Mutating a minibinder against a Flaumdravirus DNA/RNA-binding protein

The target is a DNA/RNA-binding protein from Flaumdravirus: MKSKIHGVGINDCTYEAYKGKNCICPYFHAWKGLLSRHIAKGVPVAEEWLTFSTFKGWMETQDWEGKELDKDLLGHYTIGYTPATCCFLPKEVNIFMQDRRKSKSGLPIGVSMSRQGKFKAYADSFGVGNYLGTFNTKEEAHNSWRLFKNTHAHKLADRLESEGYSQIVCNGLRTKYNGESYEPLQML

The starting binder is: SEVRRLVKEIEEVMKRIMKETDKDEIERLMEELRRLMFRLFQKTTDSEIVYDIYQRYRRVINAKRNQ

A model of the two together, with the target as the first chain:
Amino acid sequence: MKSKIHGVGINDCTYEAYKGKNCICPYFHAWKGLLSRHIAKGVPVAEEWLTFSTFKGWMETQDWEGKELDKDLLGHYTIGYTPATCCFLPKEVNIFMQDRRKSKSGLPIGVSMSRQGKFKAYADSFGVGNYLGTFNTKEEAHNSWRLFKNTHAHKLADRLESEGYSQIVCNGLRTKYNGESYEPLQML
Amino acid sequence: SEVRRLVKEIEEVMKRIMKETDKDEIERLMEELRRLMFRLFQKTTDSEIVYDIYQRYRRVINAKRNQ
Repeated sequence: MKSKIHGVGINDCTYEAYKGKNCICPYFHAWKGLLSRHIAKGVPVAEEWLTFSTFKGWMETQDWEGKELDKDLLGHYTIGYTPATCCFLPKEVNIFMQDRRKSKSGLPIGVSMSRQGKFKAYADSFGVGNYLGTFNTKEEAHNSWRLFKNTHAHKLADRLESEGYSQIVCNGLRTKYNGESYEPLQML
Repeated sequence: SEVRRLVKEIEEVMKRIMKETDKDEIERLMEELRRLMFRLFQKTTDSEIVYDIYQRYRRVINAKRNQ
């Protein structure tokens, strides 16, 4: 008899996924994580992935060990969890892609205003903030941030390519910052 | 096929968004576009289709961010 997880997931697991309170199954752990985000934040999940065995079947085809499930590189963060948008990435890549979008003034990513009314650009590189310059317009400052991100995304893609990651993943990195806007749809 | 039909529907919604000037209608069409993108991405993993339509989706989002 199959039970629901969070009222939506169909748990058709045929083995023990837990040892006590500890989830010991990586497939079940990942599946619960995406269901939790679906319920708590409304992130869409492919209908077939609401059934555990279907999600597990997909995850078994992925190089998942030691990596984190990502839905944002291949399919923009607004889409959700689907076989077309999901891949497993090193934590380092996820950290790199955590673009700070918390601006109270509506300024573009990586841009803050100086006391003189000019625009400063900053970009994070592996946990260290980098001052990129001060500019007359927010567009110029944001372009500086984007160029920095794009240069580093290409370096990261080259490294991943040498490690055997698919061209889809590598090209996803190479195109993420190449001149398209990187602001969320709902951000002003 | 369903994939081709979804791609055509997405393209039509994108075209309407690019012509639209009313902020509330743009938001409505953008939500419809997001739902169509999600449906498409459940039906295919063809990298040429997925990457092409994804890049066009990003351009529509950027073009219609009214500041």

Every structure and every change in binding described here comes from prediction, not measurement.

With the starting binder as the template, what do the mutations F38→Y + Q42→H + Q55→R + Q67→E do?

Result: They bring a predicted loss. In the binder's second helix, F38 nestles against target P44, V45, A46, I79 and T82, and Q42 hydrogen-bonds to the backbone of target E47. A hydroxyl may suit that largely nonpolar patch poorly, but the variant cannot be placed reliably, and no single mutation can be blamed.

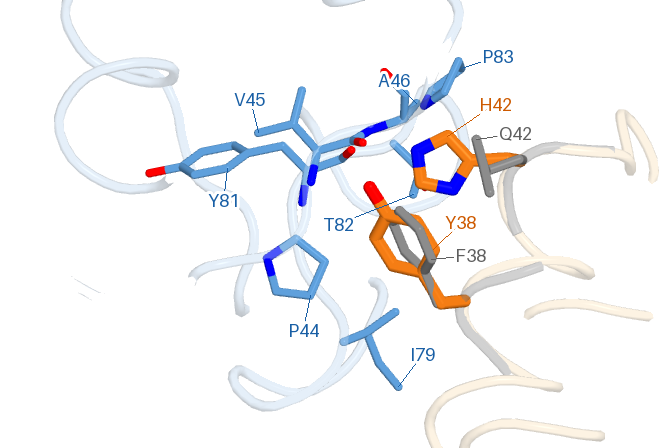
F38→Y + Q42→H overlaid on the template's pose near target P44, A46 and I79, with old side chains gray, new ones orange and target residues blue. Only one of the repeated predictions is pictured each time, with dashes for its possible hydrogen bonds; only those that persist from model to model count as bonds in the text.

How does M37→I fare alone?

Result: It is predicted to bind more weakly. M37, also in the second helix, rests on target I79. Branched isoleucine may fit these surroundings less easily than flexible methionine, though its placement is too uncertain to tell.

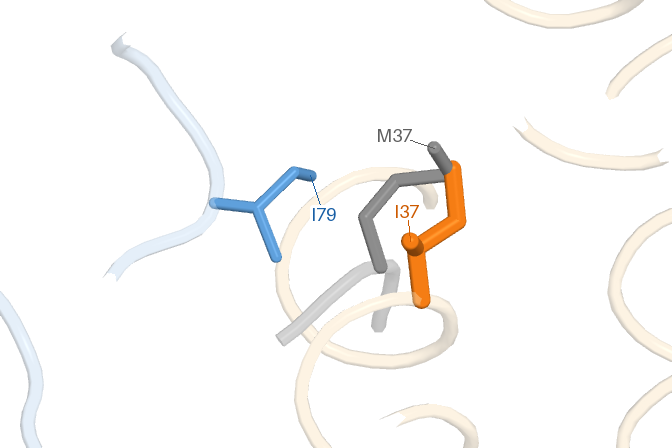
M37→I beside target I79.

What about F38→Q + V50→S + R59→F + R65→P?

Result: This variant comes out far behind in the prediction. Polar side chains replace both the F38 ring and V50, which meets target A84 from the third helix. Proline may also distort that helix where R65 lay against target E183. Any of these could contribute.

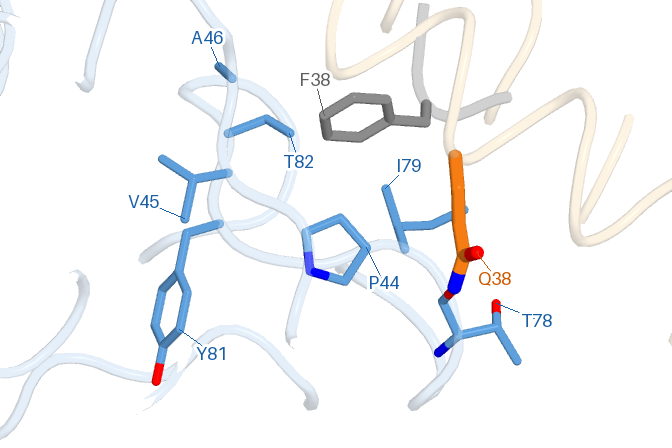
F38→Q among target P44, V45, A46, I79 and T82.

What does F38→L do by itself?

Result: It is predicted to diminish binding, and no dependable pose emerges. Leucine is still hydrophobic, so the target patch around P44 and I79 probably needs the ring's breadth as well.

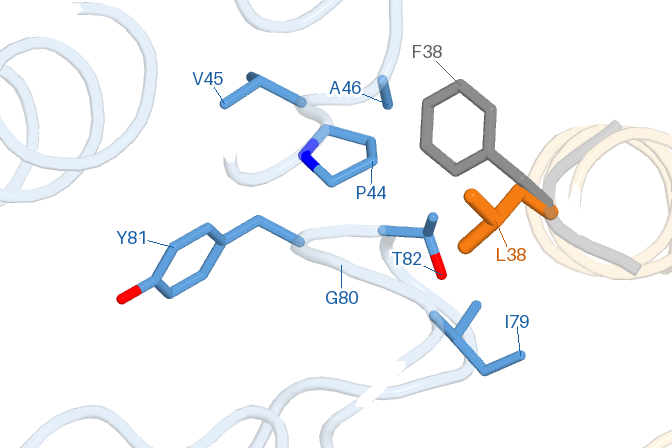
F38→L overlaid on the template's pose near target P44, V45, A46 and I79.

How does S47→D + Y57→A + R58→Q + R65→E compare?

Result: It comes out behind in the prediction. Alanine removes a ring that lay against target H76 and I79, and glutamine shortens a side chain that hydrogen-bonded to the backbone of target T175. The third helix also turns more negative, so packing and charge effects cannot be separated.

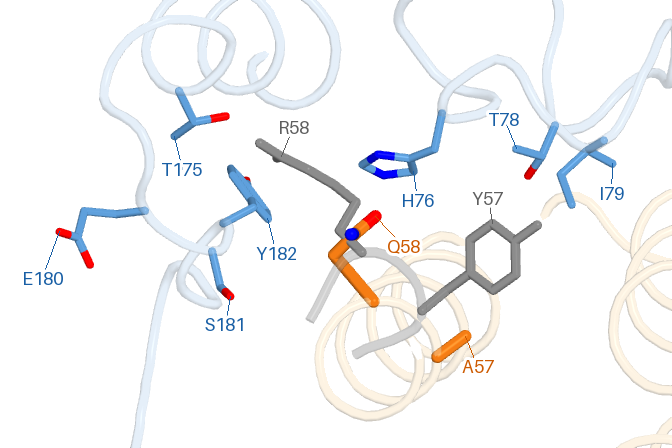
Y57→A + R58→Q near target H76, T78, I79 and T175.

What follows from T45→S + R58→E + N62→L + Q67→N?

Result: A predicted loss follows. The mutations trim the loop residue touching target P83, reverse the charge at binder position 58, and remove an amide that hydrogen-bonded to target S181. Without a trustworthy pose, the cause stays open.

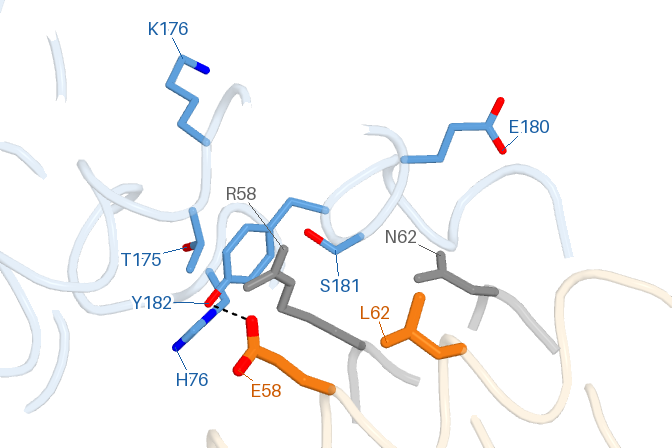
R58→E + N62→L near target H76, T175, E180 and S181.

What is the effect of V50→M?

Result: It is predicted to be severely damaging. The compact valine sits directly against target A84. The likely explanation is that this close approach leaves no room for a longer side chain, although the variant's structure is too uncertain to show a clash.

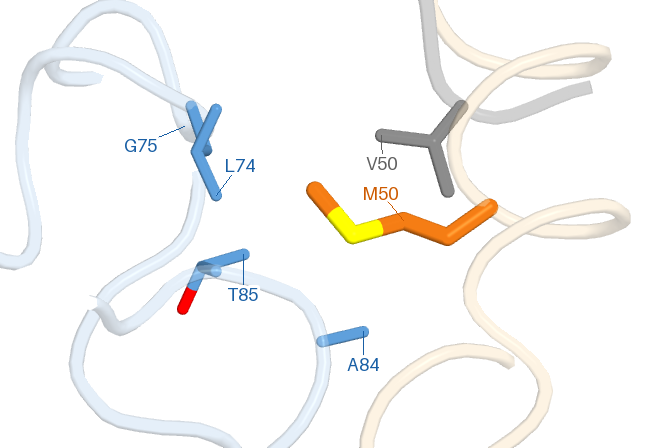
V50→M near target L74, G75, A84 and T85.

How does F38→Y + F41→S + Y51→W + Y57→H fare?

Result: The variant is predicted to bind more weakly. In the second helix, F41 covers target I79, T82, A84 and T85, a surface that serine is too small to span. That is a plausible cost, but the interface rings at binder positions 38 and 57 change too.

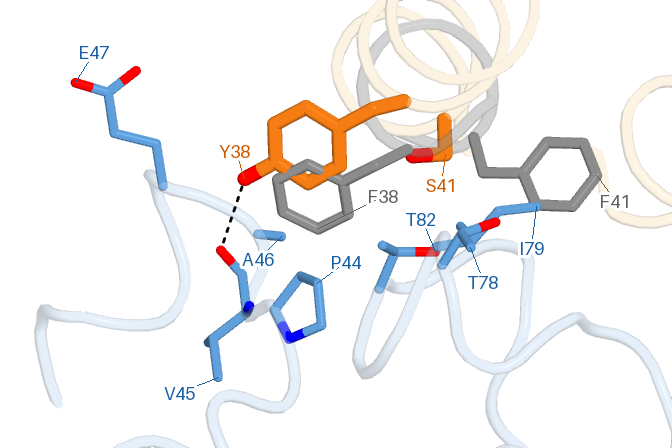
F38→Y + F41→S near target P44, A46, I79 and T82.

What happens with M30→F + M37→I + Y57→F + N62→R?

Result: There is a predicted gain, and this variant becomes the template. F57 stays against target H76 and I79 while giving up tyrosine's hydrogen bond to target T78. R62 loses asparagine's bond to target S181 and only grazes target N178, G179 and E180, whose acidic side chain may attract it. I37 still meets target I79, and F30 makes no lasting contact.

These contacts do not clearly explain the gain. Since M37→I alone was a predicted loss, its companions either outweigh it or change how it fits.

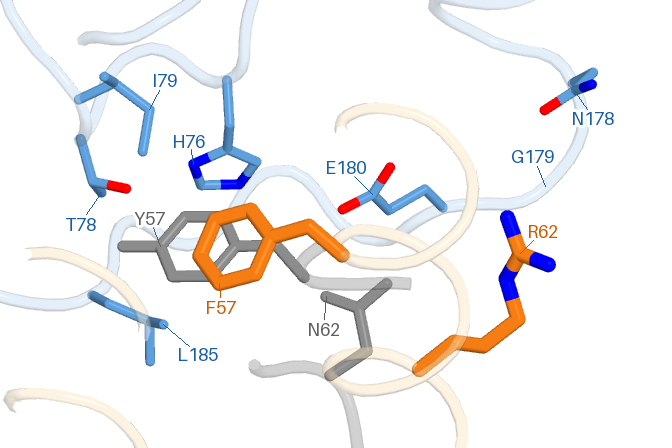
Y57→F + N62→R near target H76, T78, I79 and E180.

On this template, what does F38→L do?

Result: It causes a large predicted loss. The template's F38 still spans target P44, V45, A46, I79 and T82. Leucine falls short in both backgrounds, strengthening the inference that ring size and shape matter here.

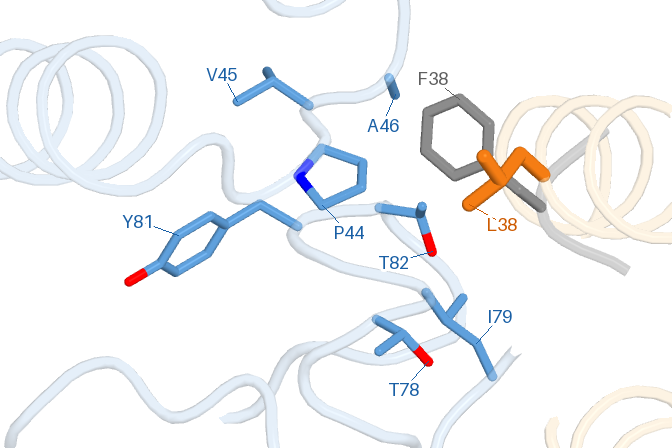
F38→L among target P44, V45, A46, I79 and T82.

What about F41→Q + T44→G + V50→L + R58→K?

Result: Binding is predicted to be much weaker, with no reliable placement. Beside target A84, the F41 ring turns polar and V50 grows, echoing V50→M, while glycine may loosen the binder's loop. Lysine may also struggle to match R58's hydrogen bonds to target N178 and the T175 backbone. Each mutation's share is unknown.

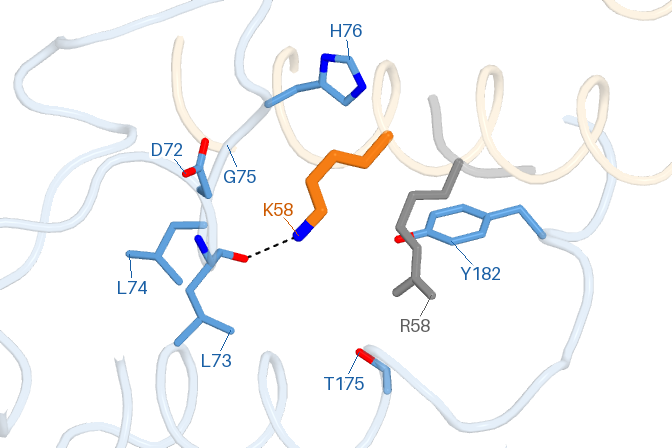
R58→K near target L73, G75, H76 and T175.

How does R34→E + F38→V + Y54→I + R58→H compare?

Result: It comes out behind in the prediction. The binder shifts, and V38 retains only target I79 from the ring's former patch. I54 keeps target G75 but loses H76, and binder Q42 no longer bonds to the backbone of target E47. New hydrogen bonds, from E34 to target T78 and from H58 to the backbone of target G75, apparently cannot make up the difference.

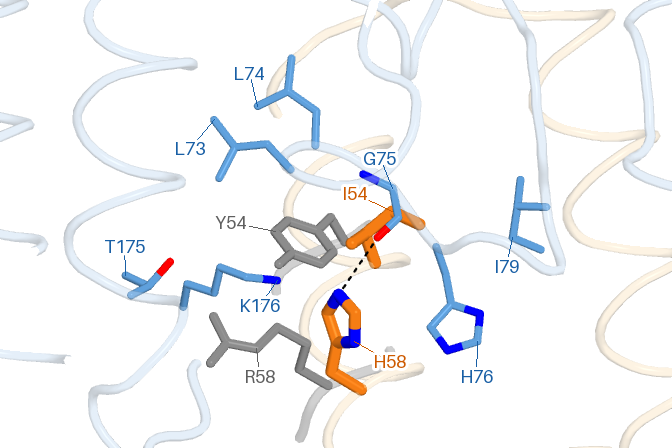
Y54→I + R58→H near target L74, G75, H76 and T175.

What does E27→R do?

Result: It is predicted to boost binding and joins the template. E27, in the second helix, had no stable partner on the target, whereas arginine hydrogen-bonds to the backbone of target L188. That residue ends the target chain, so a long, positive side chain may suit it better than an acid.

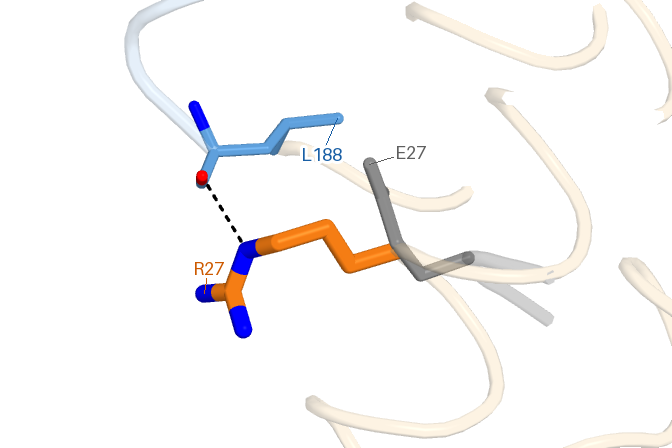
E27→R beside target L188.

How does Y54→M fare?

Result: It is predicted to be advantageous and is carried into the template. In the third helix, methionine keeps target G75 and H76 but lets go of L74. Binder R58 gains hydrogen bonds to the backbone of target L73 and G75, and R34 reaches target I79, while I61 loses target L185. A slender, flexible side chain may let its neighbors settle against this target loop, making the benefit indirect.

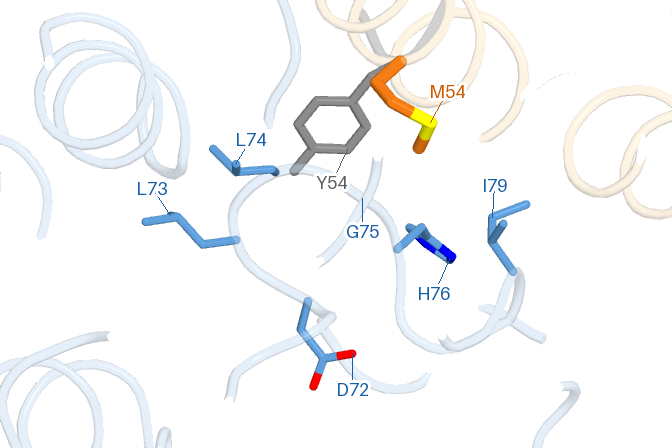
Y54→M near target L73, L74, G75 and H76.

What comes of F38→Y + F41→L + Q55→V + R65→M?

Result: The predicted loss is large. The binder moves, Y38 merely brushes the patch that phenylalanine filled, and L41 holds target T85 but neither T82 nor A84. M65 loses target P184 and M187, and Q42 parts from target A46 and E47. Altering both rings may unseat the second helix, though neither mutation is isolated here.

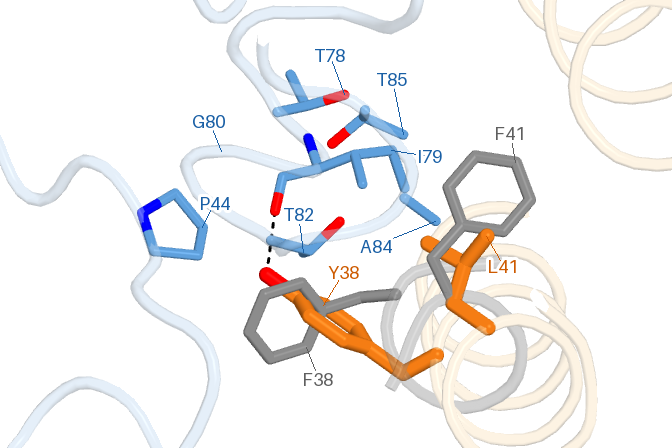
F38→Y + F41→L near target P44, I79, T82, A84 and T85.

The best design, far ahead of the start in the prediction and with a confidently modelled interface, carries E27→R + M30→F + M37→I + Y54→M + Y57→F + N62→R: SEVRRLVKEIEEVMKRIMKETDKDEIRRLFEELRRLIFRLFQKTTDSEIVYDIMQRFRRVIRAKRNQ

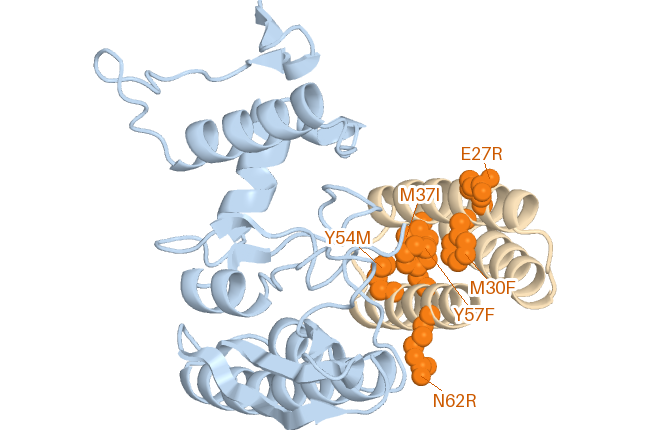
The final complex, with the target pale blue, the binder pale orange and side chains that differ from the start as orange spheres.

The predictions favor a hydrophobic center on the binder: phenylalanine at 38 for the patch around target P44 and I79, and compact valine at 50 against target A84. Single mutations support both. Grouped mutations suggest also keeping F41 over target T82, A84 and T85, and Q42 for the backbone of target E47. Along target G75, H76 and I79, the favored pairing is flexible methionine at 54 with phenylalanine at 57.

Around this center, the predictions favor arginines that reach the target's backbone: R58 to L73 and G75, and, less certainly, R62 to G179 and E180. Arginine is also preferred to glutamate at binder position 27, although its bond to target L188 is not among the final design's steady contacts. The changes to avoid are a smaller side chain at 38 and a longer one at 50, and, on evidence from combinations only, tyrosine at 38, loss of the ring at 41 and replacement of R58.